Biochemist: What surface does this minibinder cover on its target, a bacterial DNA end protector protein?

The target sequence is: MASLFDTLQAGAFRAGVSPRTKESRLWFQKKVRDLSIPTRRKLMKDEALDVVKQPKIGDMMMYFYDPKMKKELPYYDKFPLTVMVQPAEGGFHGLNLHYLAPGVRARFLDELMALSPKNVTDSTRLARLRYNTLKGVTKFKEFKPCFKHYLMSQVNSNLVRVPMTEWEIAIFLPTEQFVKVKAQSVWRYSRKAYAS

The 86-residue binder starts as: MKYKNFDENFLFMVLKLTVKDRIEEGDEDVSKDDFDFLVDNAEALNEGDLSDENFEKIVEILAKVIGDKEEARKMLKEILKAMKER

In silico complex, binder last:
Amino acid sequence: MASLFDTLQAGAFRAGVSPRTKESRLWFQKKVRDLSIPTRRKLMKDEALDVVKQPKIGDMMMYFYDPKMKKELPYYDKFPLTVMVQPAEGGFHGLNLHYLAPGVRARFLDELMALSPKNVTDSTRLARLRYNTLKGVTKFKEFKPCFKHYLMSQVNSNLVRVPMTEWEIAIFLPTEQFVKVKAQSVWRYSRKAYAS
Amino acid sequence: MKYKNFDENFLFMVLKLTVKDRIEEGDEDVSKDDFDFLVDNAEALNEGDLSDENFEKIVEILAKVIGDKEEARKMLKEILKAMKER
Repeated sequence: MASLFDTLQAGAFRAGVSPRTKESRLWFQKKVRDLSIPTRRKLMKDEALDVVKQPKIGDMMMYFYDPKMKKELPYYDKFPLTVMVQPAEGGFHGLNLHYLAPGVRARFLDELMALSPKNVTDSTRLARLRYNTLKGVTKFKEFKPCFKHYLMSQVNSNLVRVPMTEWEIAIFLPTEQFVKVKAQSVWRYSRKAYAS
Repeated sequence: MKYKNFDENFLFMVLKLTVKDRIEEGDEDVSKDDFDFLVDNAEALNEGDLSDENFEKIVEILAKVIGDKEEARKMLKEILKAMKER
């Protein structure tokens, strides 16, 4: 049986939607809005995805997370979708894309995908440009809520890596699981910055 | 162009939208003139062909947004380097 990612890609293809376009993003945003909520565990078992022991800079990962200081946090996400930025004490720093509205996630990741091996033959230059983009975003206080320190001891599952060919689908899946806040409230600032 | 809006440097796009948002929220440190200047210079930036004068003006605007002029200068230098190497 085809994975959820395969099913959505086939649907976009049958609809005549070219990949990695504004039309594609709008199509996926609309289509995934109707998906049923219990897809998180299914995604974690999707055969198109890899279990990893250590994240690498630029990897996109899914996992369940139980913050150590959850009583002190004003809110948090129990199912992060995180791009790895750098190693950190006890785990890693990453940008949890669930803190961005879906359209903003798409624009952010299109920059990272434009630096992918498909478009650049120098892997060292590509890795440095990707790192500079990730680091640069953290300098804007409007984007700081995405920047998280995740402790490996608090990851409640495997770390599941999303390959680049599946990023466009993963960012639109409504898998965020915010506690103490509604997702729309979290997205208000970034949505305002990118809304027409 | 397949990704028309994606050819623009993402960090520069974030700067423009952040300036617009702060103006709308009443932040007096940034102005419509700042926003218009960023828009007017987007093409030159994308081509890696930004004059020294305009470079410094963008550094001043970016410094207002991120709160650190030395970091703003470093960031804009990296953006220009990335655009020249594309």

Structural biologist: It covers a hydrophobic patch around target F108, V137 and F140, bordered by charged side chains. All structures here are predicted, and the binding outcomes are computed from their interfaces, not measured.

Biochemist: With the starting design as the reference, what do K2E, E25I and I66P do?

Structural biologist: Computed binding goes down, and the variant has no reliable pose. Binder I66, in helix 3, rests against target K139 and F140. Proline may distort that helix, but its effect isn't isolated.

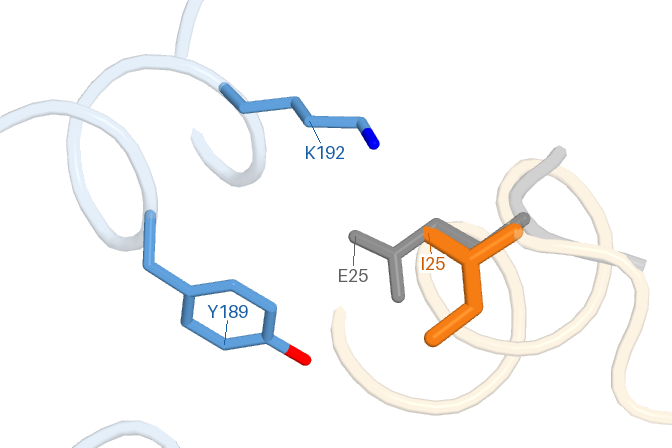
E25I near target Y189 and K192, overlaid on the reference pose, with the old side chain gray, the new orange and target residues blue. Here and below, any dashes link polar atoms that lie close in one sampled model; a bond that most other predictions lack is treated as absent in the text.

Biochemist: What about R22H, E24L and M75S?

Structural biologist: The predicted effect is negative, with uncertain placement. Histidine probably sacrifices the salt bridge from binder R22 to target E142, while serine lacks methionine's reach toward target F140.

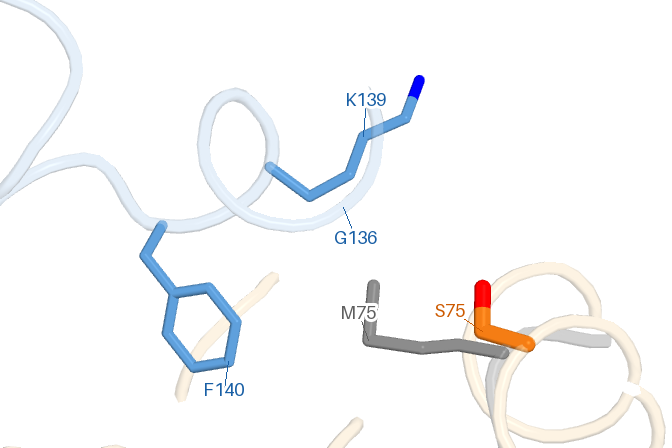
M75S overlaid near target G136, K139 and F140.

Biochemist: And T18D, E25I and I66R?

Structural biologist: This is expected to be a weaker binder. Binder T18 and I66 both touch target F140, where charges may be unwelcome, though no dependable pose shows that.

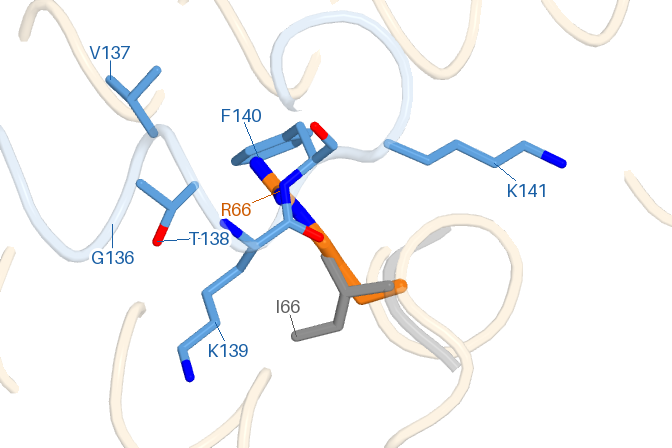
I66R overlaid near target K139, F140 and K141.

Biochemist: How do the aromatic substitutions V14F, L15Y and K74Y fare?

Structural biologist: Computed binding falls. In helix 1, binder V14 and L15 already meet target F140. Rings could crowd it, but the new arrangement is uncertain.

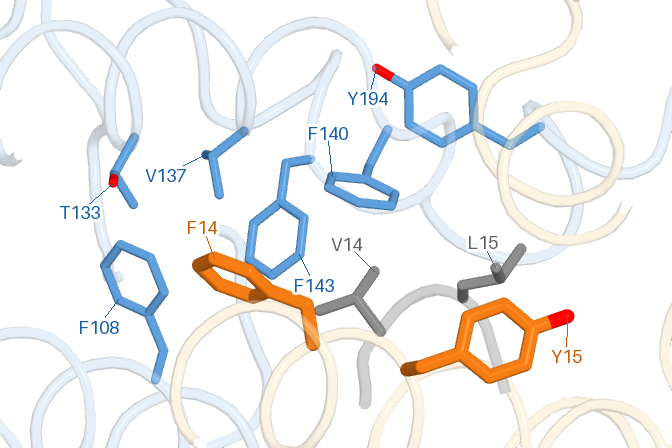
V14F and L15Y with target F108, V137, F140 and F143.

Biochemist: What follows from Y3F, F10Y and R86E?

Structural biologist: A weaker binder is expected, with no clear pose. Binder F10 lies against target F108 and V137, where burying an added hydroxyl could be costly.

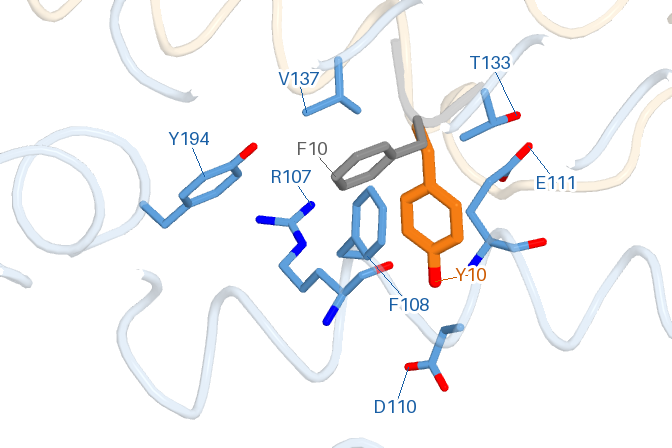
F10Y overlaid near target F108, E111 and V137.

Biochemist: Suppose F10Y comes with Y3Q and K74T?

Structural biologist: Computed binding drops, and placement stays unresolved. Glutamine removes a loop ring lying against target R20 and T21, so F10Y can't be singled out.

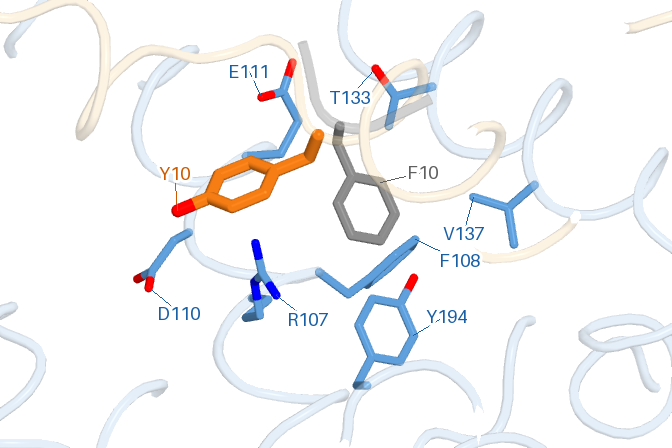
F10Y overlaid near target R107, F108 and T133.

Biochemist: What do F6K, L15F and E71K give?

Structural biologist: A negative predicted effect. Binder E71, in helix 4, touches target K139, which might repel another lysine. The pose is too uncertain to tell.

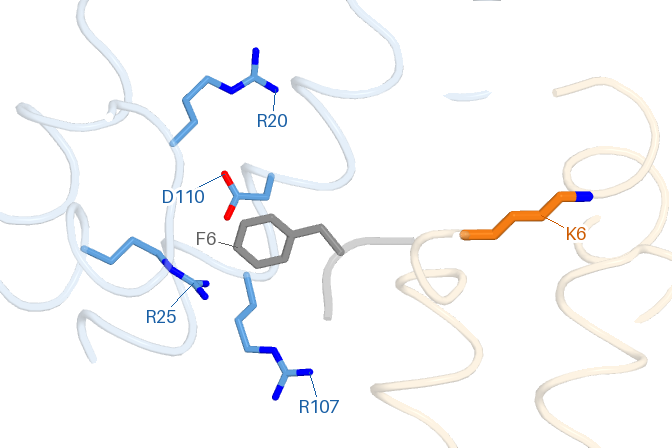
F6K overlaid near target R20, R25 and R107.

Biochemist: And E8D, L11Q and E25R?

Structural biologist: Computed binding declines, without a trustworthy pose. Binder L11 covers target G136 and V137, a nonpolar spot that probably suits glutamine less.

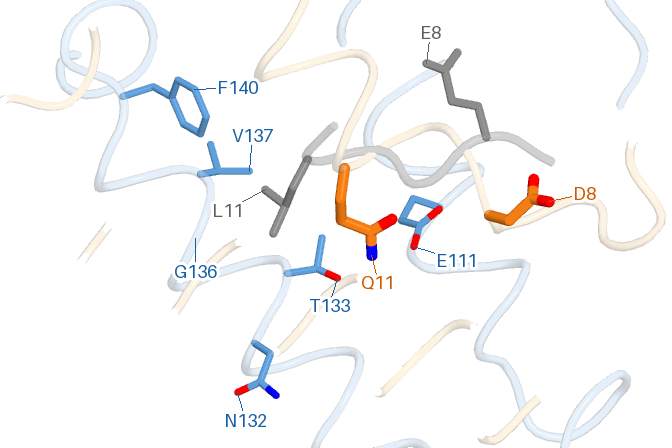
L11Q and E8D overlaid near target T133, G136 and V137.

Biochemist: How about F6E, R22I and E25M?

Structural biologist: The variant is expected to bind more weakly. Its contacts are unresolved, but isoleucine cannot keep arginine's salt bridge to target E142.

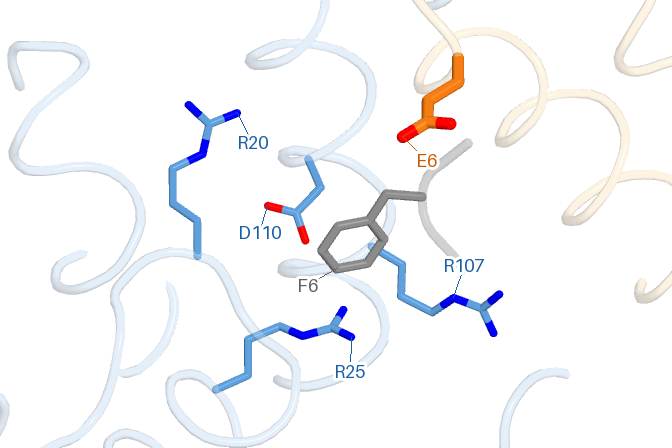
F6E overlaid near target R20, R107 and D110.

Biochemist: What happens with K2H, N5Y and E78Q?

Structural biologist: The predicted effect is negative, and the pose is doubtful. The replaced residues at most graze the target, so contacts don't explain this.

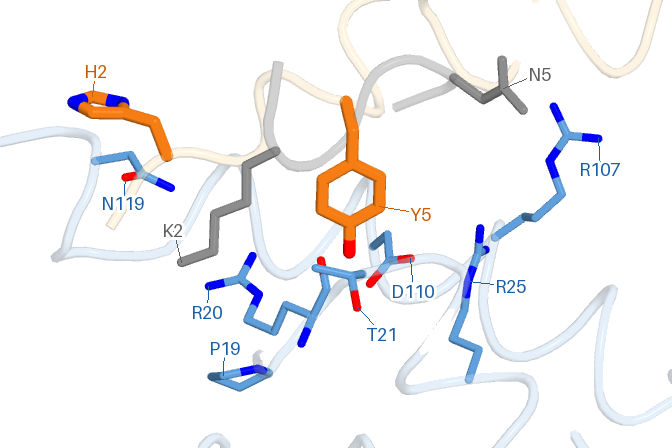
K2H and N5Y overlaid near target R20 and T21.

Biochemist: And with F10T, L17E and K81D?

Structural biologist: Computed binding goes down, leaving no settled pose. Threonine removes the ring against target F108, and glutamate replaces a leucine against target A193 and Y194. Either could cost hydrophobic packing.

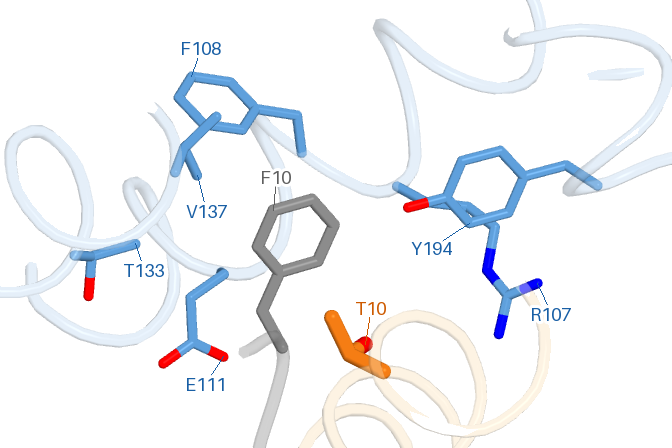
F10T overlaid near target R107, F108 and V137.

Biochemist: What about L17W, L62M and I66Q?

Structural biologist: A weaker binder is predicted. Binder L62 and I66 flank target F140, and flexible or polar replacements may hold it less snugly, though their placement is unknown.

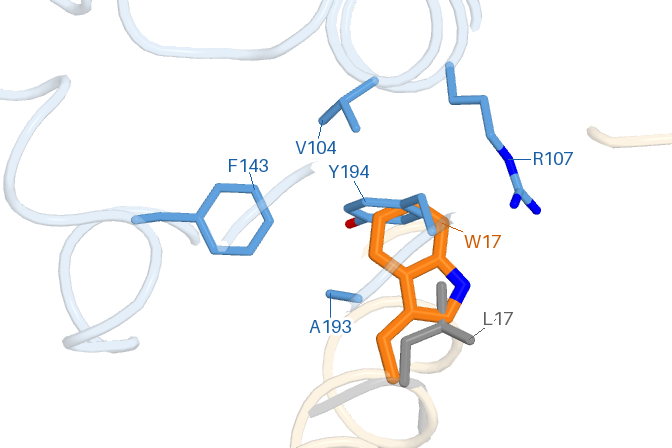
L17W overlaid near target R107, A193 and Y194.

Biochemist: How do E25Q, V65Q and E71L compare?

Structural biologist: Their predicted effect is negative, with no reliable pose, so the starting design remains the reference. Binder V65 touches target F140, which may prefer a hydrocarbon neighbor to an amide.

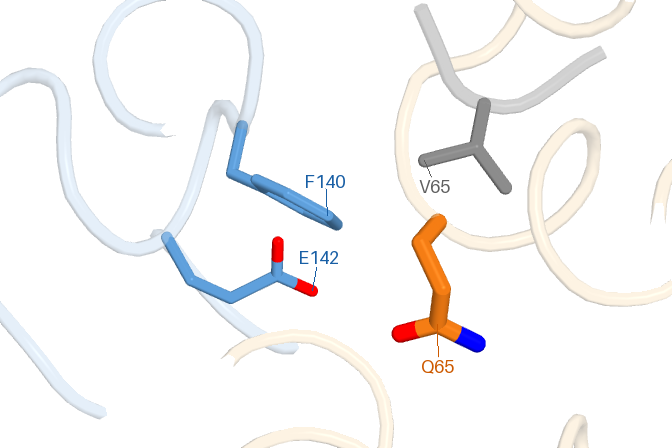
V65Q with target F140 and E142.

Biochemist: What about M13N, V65L and A82E?

Structural biologist: Computed binding goes up sharply, and this variant becomes the reference. Where binder M13 leaned on target R107, N13 hydrogen-bonds to target E111, an amide pairing with a carboxylate. Binder L65 keeps the nonpolar contact with target F140 and adds a backbone-to-backbone hydrogen bond with target K141. Binder E82 just brushes target L129, where alanine had no lasting contact.

The pose also shifts. Binder D21 gains a salt bridge to target R191, and binder R22 escapes the like charge of target K141, although binder T18 loses target F140. No single substitution can take the credit.

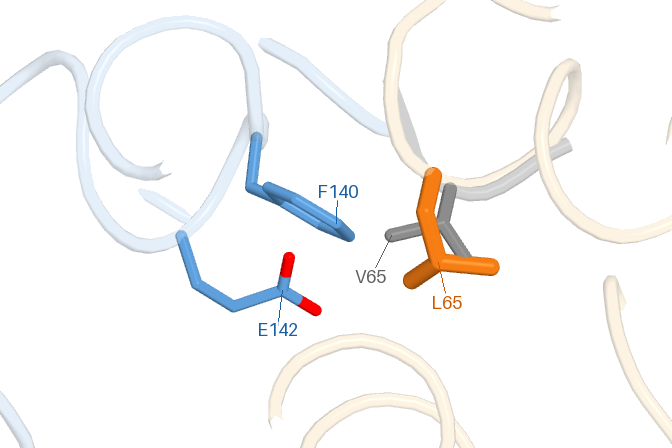
V65L near target F140 and E142, with the old binder overlaid on the new pose.

Biochemist: From there, what do N5K, F10P and T18L do?

Structural biologist: A stronger binder is expected, and all three join the reference. Binder T18 touched only target E142, whereas L18 also reaches target F140 and F143, plausibly filling out the hydrophobic cluster. Binder P10 retains target L115 and T133 but gives up the ring's other contacts, including target V137, which binder V14 picks up. Proline may be tolerated because it sits near the start of helix 1. Binder K5, like the asparagine before it, makes no persistent contact.

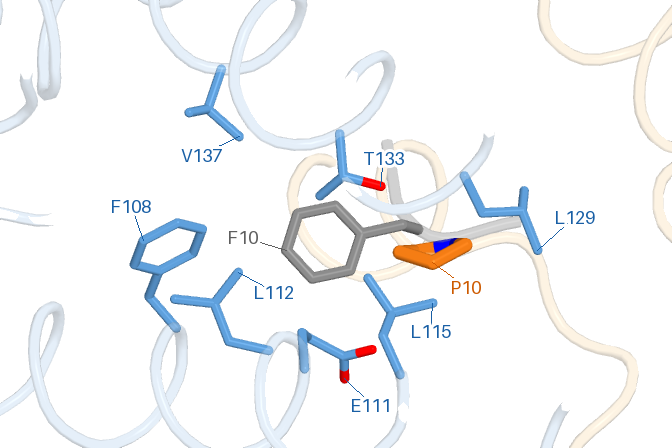
F10P with target F108, L115, T133 and V137.

Biochemist: And M75A, E82T and R86K?

Structural biologist: The predicted effect is strongly negative. Binder M75 lies across target G136, K139 and F140, while alanine only grazes K139. Binder E82 now forms salt bridges with target R125 and R128, which threonine loses. R86K removes a like-charge contact with target R125, apparently too little to offset those helix 4 losses.

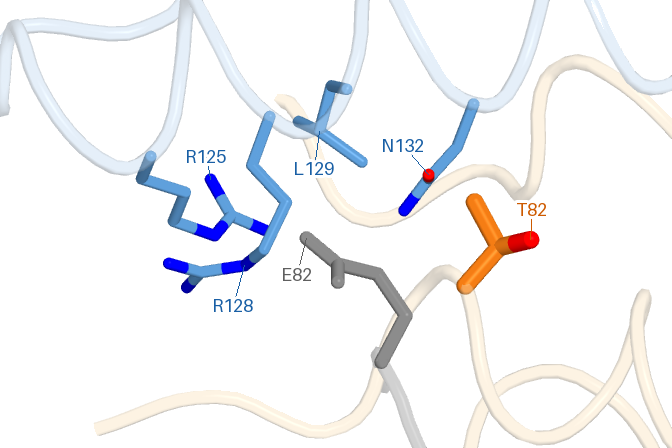
E82T with target R125, R128, L129 and N132.

Biochemist: What comes of P10F, L17V and L18W?

Structural biologist: Computed binding falls steeply, and no dependable pose emerges. Tryptophan may be too bulky beside target F140 and F143, and valine may lose leucine's contact with target R107. Phenylalanine fitted at binder position 10 earlier, though with different neighbors, so the cause remains open.

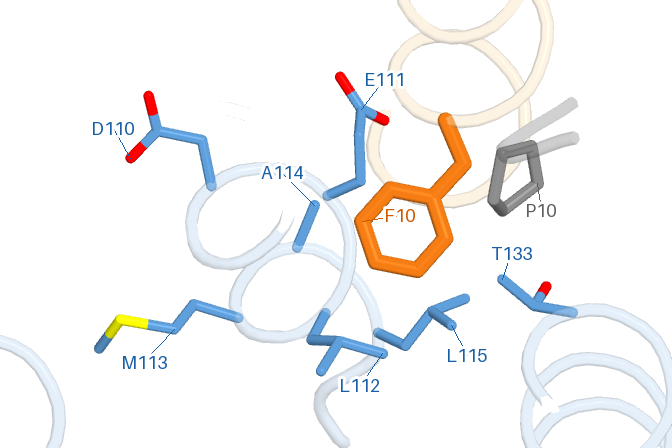
P10F overlaid near target E111, L115 and T133.

Biochemist: How about N13M, R22K and E25K?

Structural biologist: This is expected to be a weaker binder. Methionine still touches target E111 but loses the hydrogen bond. Binder K22 keeps arginine's charge yet loses its salt bridge to target E142 and its contact with target Y194. E25K turns a salt bridge with target R191 into a like-charge pairing. New contacts, including binder F6 against target L126 and L129, seem not to compensate.

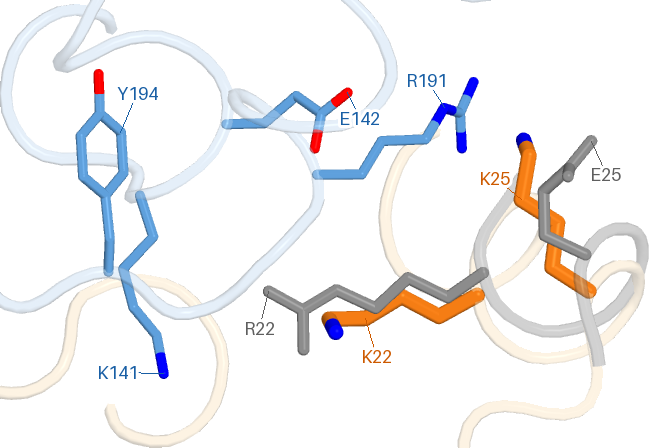
R22K and E25K with target K141, E142, R191 and Y194.

Biochemist: Which design is best overall?

Structural biologist: The reference carrying N5K, F10P, M13N, T18L, V65L and A82E. It has a confidently modelled interface and is expected to bind far more strongly than the starting design.

Its sequence is: MKYKKFDENPLFNVLKLLVKDRIEEGDEDVSKDDFDFLVDNAEALNEGDLSDENFEKIVEILAKLIGDKEEARKMLKEILKEMKER

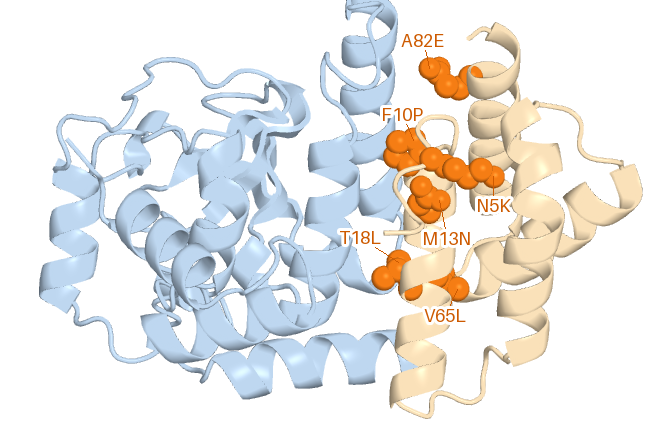
The final complex, target pale blue and binder pale orange, with substituted side chains as orange spheres.

Biochemist: So what does this target want from a binder?

Structural biologist: The predictions favor surrounding target F140 with nonpolar, nonaromatic side chains: binder V14, L15, L18, L62, L65, I66 and M75, with L11 covering neighboring target V137. Around that core they favor complementary polar partners: binder N13 for target E111, binder R22 for target E142, and glutamates at binder positions 24, 25 and 82 for target R107, R191 and the R125/R128 pair, respectively.

They disfavor large rings, polar groups or shortened side chains around target F140, and breaking the surrounding salt bridges. Because the substitutions come in groups, each positional preference remains an inference.